Redesigning a three-helix-site minibinder for an archaeal HTH arsR-type domain

Target, an HTH arsR-type domain-containing protein from unclassified Theionarchaea (possibly one domain of it): MKVENLPEPVKKRPTALLILMYLRKKKKGETITEIAEGINITEAAVSKSVELLNRHNLVEKTYGSGKKGRRTTVVKLKK
Starting binder, a 74-residue minibinder: MKLLSEEEVKKMSKKELKAYMKELVEYMKNNGFDDKIFQYIVRLLSIYYKKFGPDPDFIEELYDKLEKIYDRSQ

Domains of the arsR type are typically DNA-binding transcriptional regulators. The target site considered here combines two kinds of surface. One is greasy, with Val3, Leu6, Leu17, Leu18, Leu20, Met21 and Tyr22. The other is basic, with Lys11, Lys12, Arg24 and Lys25. Pro14 and Thr15 lie on a helix between them, and a stretch from Glu37 to Ile41 offers exposed backbone.

The structures are computer models, and whether each change strengthens, weakens or preserves binding was also judged by computation, not measured. The starting binder has no reliably modelled position on the target. Each variant below is compared with the running best, which at first is that starting binder.

1. Let's talk about K50Y, a substitution on the binder's third helix. It is predicted to hurt binding to the target. The change trades a long, positively charged side chain for an aromatic one. Neither version gives a dependable pose, so there are no contacts to explain the result. Lys50 stays.

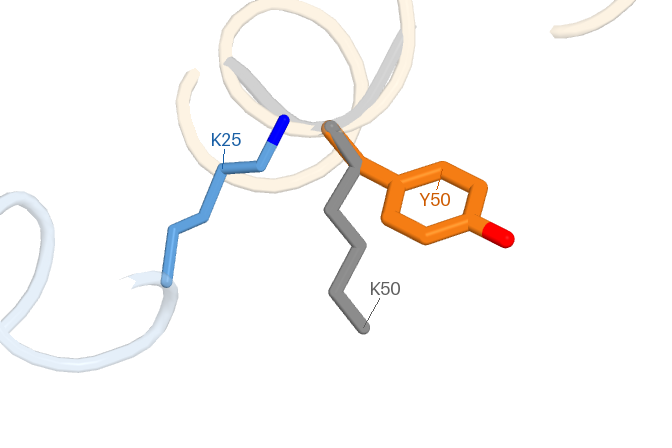
Close-up of K50Y near target residue Lys25, with the old side chain in gray, the new one in orange and the target in blue. Each close-up shows one of several predicted models, with close polar atoms joined by dashes; a bond that most other predictions lack is treated as absent in the text.

2. Binding strength for the E67Y variant seems lower than for the running best, according to the prediction. Position 67 is on the binder's fourth helix, and the substitution replaces a negative charge with a bulky aromatic ring. Again the model places neither side chain with confidence, so the cause stays open. Glu67 is kept.

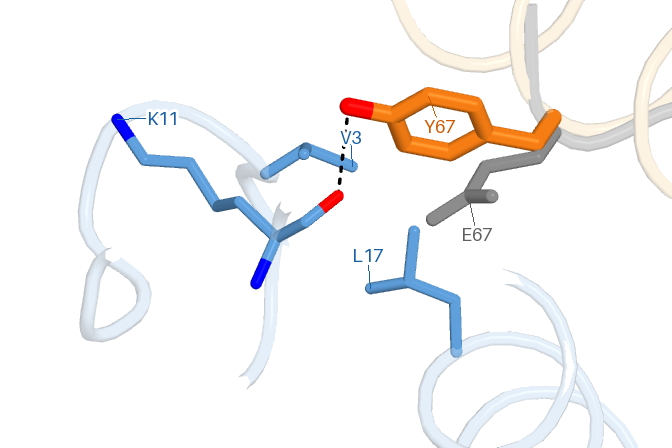
Close-up of E67Y near target residues Val3, Lys11 and Leu17.

3. The next variant carries two substitutions, S46L on helix 3 and E60R on helix 4. Its predicted affinity for the target decreased. One edit makes a small polar residue greasy, and the other reverses a charge. A new positive charge could sit badly with a target this basic, but without a trustworthy pose that is only a guess, and the two effects can't be separated. Neither edit is carried forward.

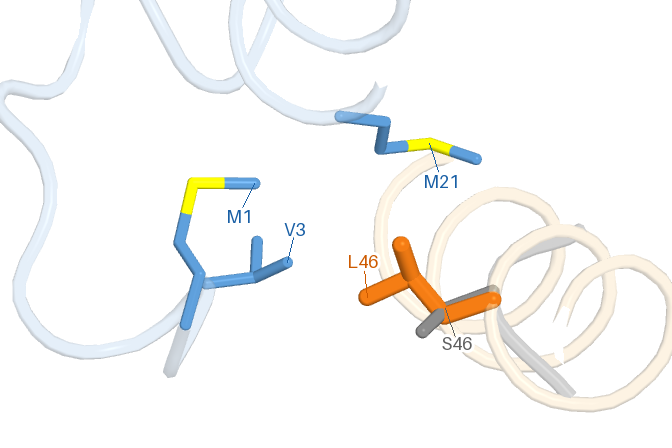
Close-up of S46L near target residues Met1, Val3 and Met21.

4. Taken alone, the I59F variant may well bind the target far more tightly than the running best, by the model's estimate. Ile59, on helix 4, had no dependable placement. Phe59 does: it rests against the target's Pro14 and Leu18. A large aromatic side chain plausibly covers more of this greasy patch than isoleucine can. I59F is adopted, and the variant becomes the running best.

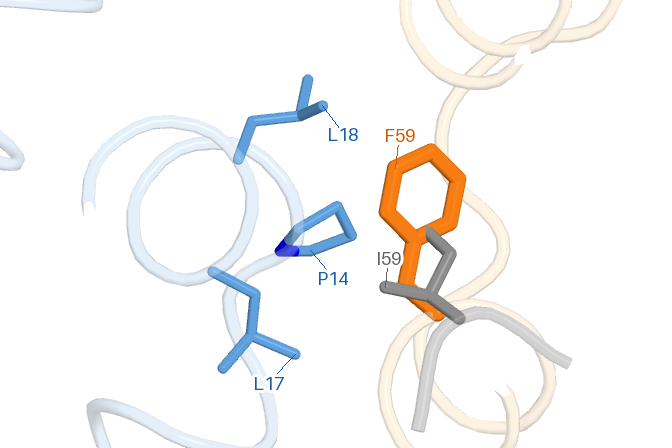
Close-up of I59F near target residues Pro14, Leu17 and Leu18.

5. Here's what D64N does to this binder: it lowers affinity, in the prediction. Asp64, on helix 4, sits against the target's Val3, while Asn64 only grazes it. Elsewhere, the binder's Val42 loses its contact with Tyr22, and Glu67 loses a hydrogen bond to the backbone of Met1. The two side chains are nearly the same size, and the contacts show a looser fit without showing why so small a change would cause it. Asp64 stays.

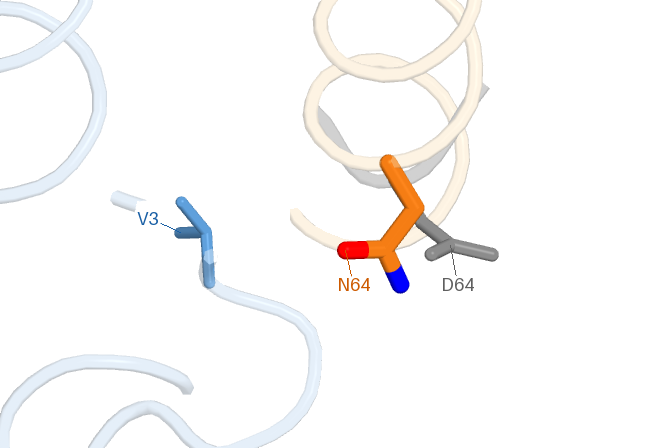
Close-up of D64N near target residue Val3.

6. Let's talk about Y63F, which removes a single hydroxyl group from helix 4. It is predicted to hurt binding badly. Tyr63 hydrogen-bonds to the backbone of the target's Met1 and nestles among Met1, Val3, Leu6, Leu17, Leu20 and Met21. With Phe63, the model no longer gives a reliable pose. Phenylalanine keeps the ring but can't make that hydrogen bond, which probably matters here. Tyr63 is retained.

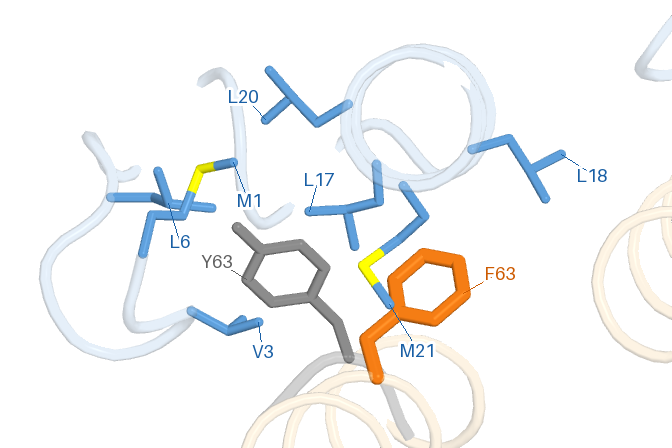
Close-up of Y63F near target residues Met1, Val3, Leu6, Leu17, Leu18, Leu20 and Met21.

7. Binding strength for the L66A variant seems about level with the running best, as computed. Leu66, on helix 4, makes only light contact with the target's Met21, and so does the smaller Ala66. With so little resting on this side chain, trimming it may simply cost little. The binder's Arg43 also picks up a hydrogen bond to the backbone of Gly38. Leu66 is kept.

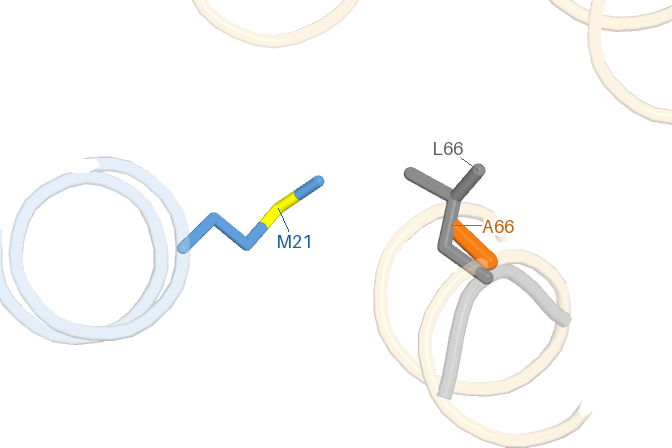
Close-up of L66A near target residue Met21.

8. The R43N variant's predicted affinity for the target decreased sharply. Arg43, on helix 3, lightly touches the target's Glu37, Gly38 and Asn40. Asn43 makes no lasting contact, perhaps because it is shorter and uncharged. The binder's Lys50 also loses its contact with Asn40. Two gains, Phe38 against Lys25 and Pro54 against Pro14, don't make up for this in the prediction. Arg43 stays.

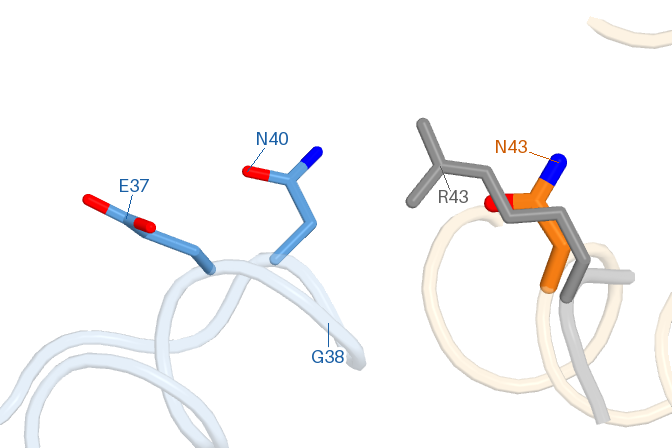
Close-up of R43N near target residues Glu37, Gly38 and Asn40.

9. Taken alone, the E67M variant may well bind the target more tightly than the running best, the model suggests. This is surprising from the contacts. Glu67 has a salt bridge with the target's Arg24 and a hydrogen bond to the backbone of Met1, whereas Met67 only brushes Met1, Met21 and Arg24. The binder's Phe38 does gain contact with Lys25. A flexible, greasy side chain may suit the neighborhood of Met21, but the contacts don't settle it. E67M is adopted into the new running best.

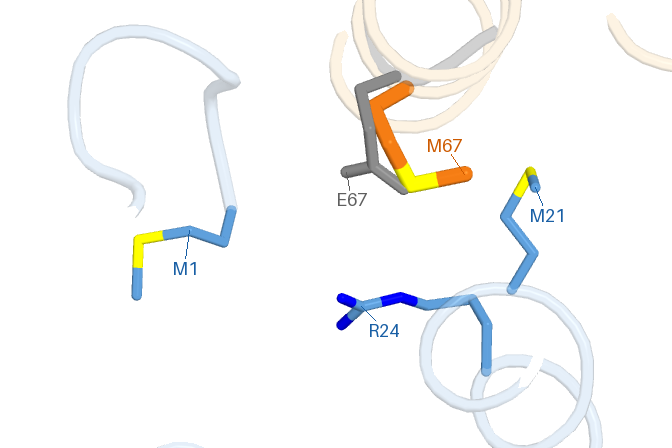
Close-up of E67M near target residues Met1, Met21 and Arg24.

10. Here's what L45Y and S46Q, neighbors on helix 3, do together to this binder: they lower predicted affinity by a wide margin. Leu45 had been lying against the target's Leu18 and Met21, and Ser46 had been hydrogen-bonding to the backbone of Ile39. Neither replacement has a dependable placement. Both new side chains are larger, so crowding is a fair suspicion, but the pair can't be untangled. Leu45 and Ser46 remain.

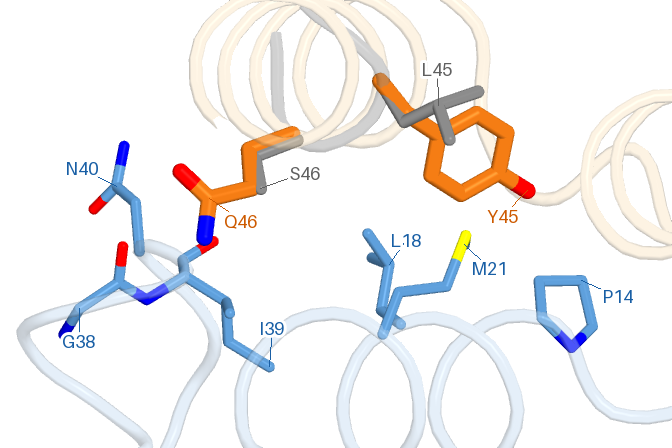
Close-up of L45Y and S46Q, laid onto the earlier design's pose, near target residues Pro14, Leu18, Met21, Gly38, Ile39 and Asn40.

11. Let's talk about D35V, on helix 3. It is predicted to hurt binding to the target severely. Asp35 forms a salt bridge with the target's Lys25, and valine, having no charge, can't replace it. The model also loses its confident pose. Losing that charge pairing is the likeliest reason for the drop. Asp35 stays.

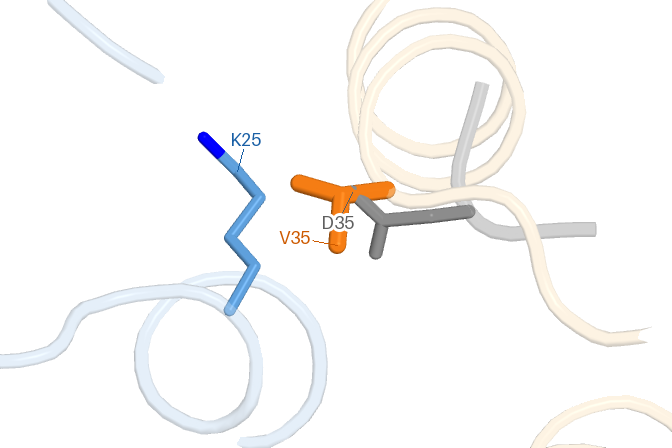
Close-up of D35V near target residue Lys25.

12. Binding strength for the D35R variant seems far lower than for the running best, again as a prediction. This time the negative charge facing the target's Lys25 becomes a positive one. The salt bridge goes, like charges would repel, and no trustworthy pose remains. Asp35 is kept once more.

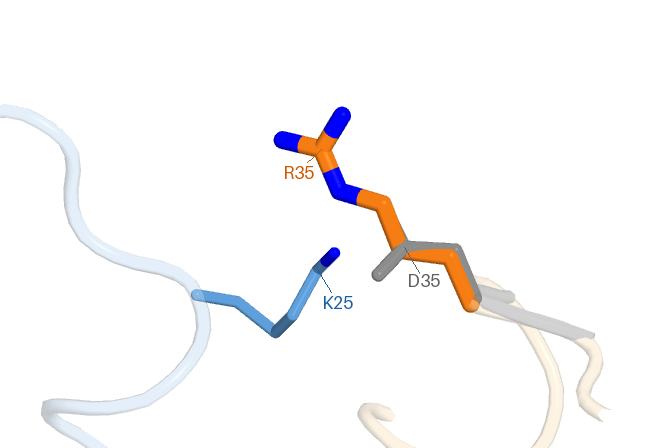
Close-up of D35R, laid onto the earlier design's pose, near target residue Lys25.

13. The Y63T variant's predicted affinity for the target decreased greatly. Thr63 still reaches the target's Leu17 and Met21, but contact with Val3, Leu6 and Leu20 disappears, as does the hydrogen bond to the Met1 backbone. Threonine has a hydroxyl but no ring, and is probably too small to fill the space. Contacts from the binder's Val42, Leu45 and Ser46 drop out too, while Tyr70 gains one with Lys25. Tyr63 stays.

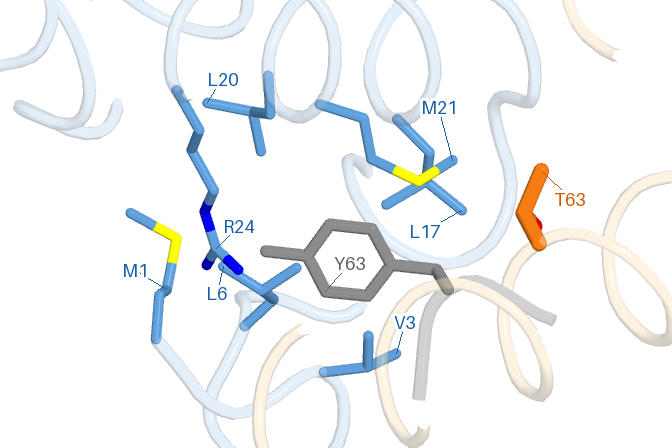
Close-up of Y63T near target residues Met1, Val3, Leu6, Leu17, Leu20, Met21 and Arg24.

14. Taken together, V42L on helix 3 and E60Q on helix 4 give a variant that may well bind the target more tightly than the running best, by prediction. Leu42 keeps Val42's contacts with Met21 and Tyr22 and adds Leu18, as a longer greasy side chain might. Gln60 gives up a salt bridge with Lys12 but gains a hydrogen bond to the backbone of Lys11, still resting against Val3 and Lys11. The binder's Gln39 and Arg43 gain hydrogen bonds to the backbone of Gly38 and Glu37, while Leu45, Ser46 and Tyr49 each lose a contact. Which edit helps more is unknown. Both are carried forward.

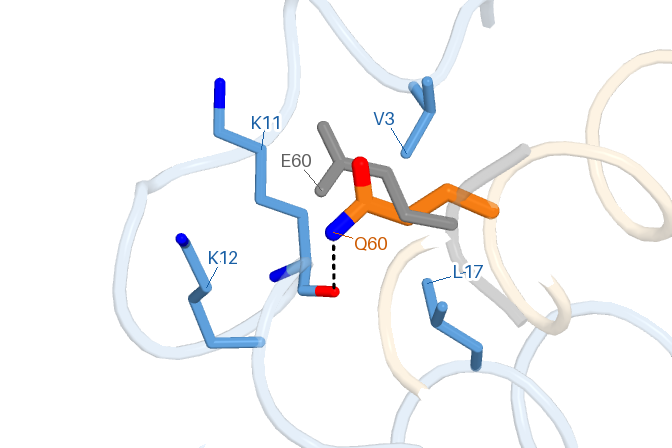
Close-up of E60Q near target residues Val3, Lys11, Lys12 and Leu17.

15. Here's what D64N does to this binder on its second appearance, now in the updated background: it keeps predicted affinity about unchanged. Asp64 and Asn64 both hydrogen-bond to the backbone of the target's Val3 and rest against its side chain. With the same contacts preserved, the negative charge seems to matter little here. Asp64 stays.

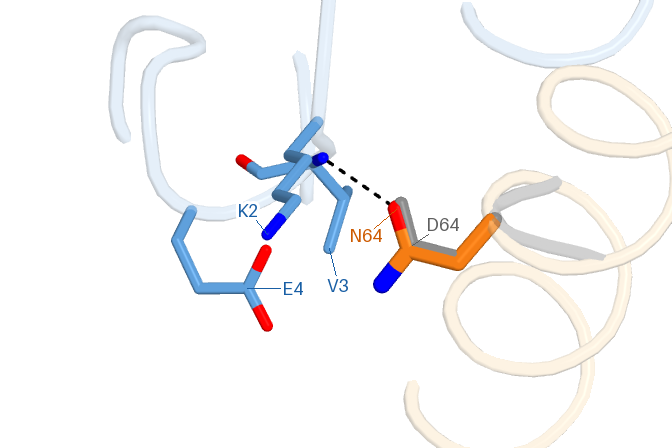
Close-up of D64N near target residues Lys2, Val3 and Glu4.

16. Let's talk about F38R and F59R, one on helix 3 and one on helix 4. Together they are predicted to hurt binding drastically. Phe38 had been touching the target's Met21 and Lys25, and Phe59 its Pro14 and Leu18. Neither arginine is placed with confidence. Swapping two greasy rings for positive charges is a poor match for greasy and basic neighbors, though the share owed to each is unknown. Both phenylalanines stay.

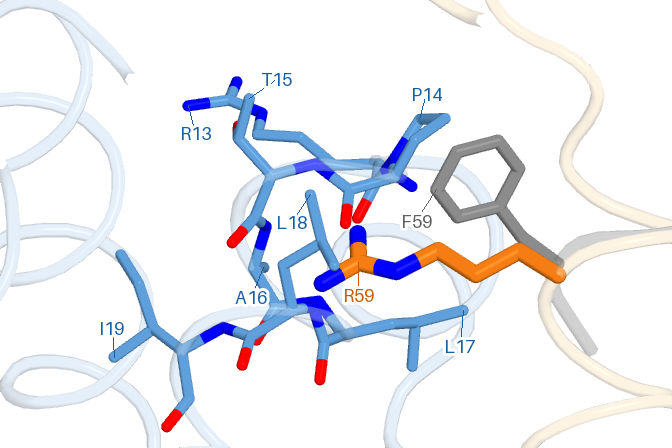
Close-up of F59R, laid onto the earlier design's pose, near target residues Arg13, Pro14, Thr15, Ala16, Leu17, Leu18 and Ile19.

17. Binding strength for the variant with F59I and D71E, both on helix 4, seems far lower than for the running best, on the computed ranking. Ile59 still meets Pro14 and Leu18, and even adds Leu17. Glu71 keeps the negative charge but swaps Asp71's salt bridge with the target's Arg24 for a hydrogen bond to the Met1 backbone. The lost salt bridge may contribute, but the contacts don't divide the blame. Neither edit is kept.

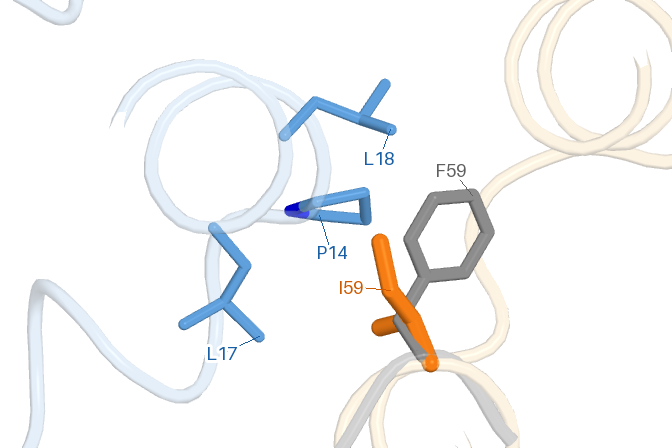
Close-up of F59I near target residues Pro14, Leu17 and Leu18.

18. The D71I variant's predicted affinity for the target decreased steeply. Asp71 pairs with the target's Arg24 through a salt bridge. Isoleucine has no charge to offer, and the pose is no longer reliable. Here the substitution stands alone, so losing that pairing is a reasonable explanation. Asp71 stays.

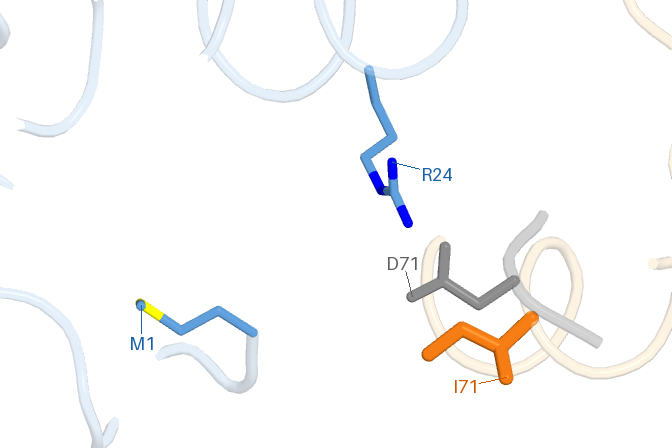
Close-up of D71I, laid onto the earlier design's pose, near target residues Met1 and Arg24.

The overall best is therefore the variant from the fourteenth trial, carrying V42L, I59F, E60Q and E67M. It is predicted to bind far better than the starting binder, and its modelled interface is confident.

Final binder: MKLLSEEEVKKMSKKELKAYMKELVEYMKNNGFDDKIFQYILRLLSIYYKKFGPDPDFFQELYDKLMKIYDRSQ

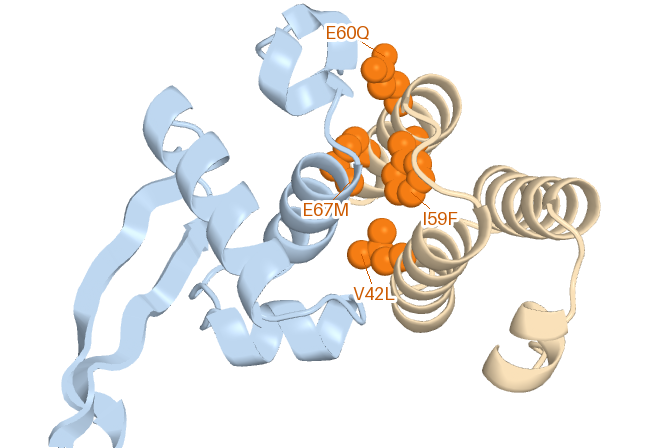
The whole final complex, with the target in pale blue, the binder in pale orange and the side chains that differ from the start as orange spheres.

What does this target want from a binder? The predictions favor greasy side chains over its greasy patch and negative charges opposite its basic residues. Tyr63 looks central: it seems to need both its ring and its hydroxyl, since neither phenylalanine nor threonine suffices. Phe59 is favored over isoleucine at the patch around Pro14 and Leu18, most clearly in the trial where it changed alone. Leucine at 42 fits the same picture, though it arrived together with Gln60.

Asp35 and Asp71 are best left as they are, facing Lys25 and Arg24. Removing either charge is predicted to be very costly, and so is reversing the one at 35. Arg43 is favored over asparagine beside the Glu37 to Asn40 stretch. Charge isn't always the answer, though: at 67, methionine is preferred to glutamate despite the lost salt bridge, while tyrosine did poorly there in the starting background.

The predictions advise against enlarging Leu45 and Ser46 together, or putting arginine at both 38 and 59, though the individual effects remain unresolved. Position 66 tolerates trimming to alanine, and position 64 accepts asparagine in the final background, though not in an earlier one. A substitution is best judged in the design that will carry it.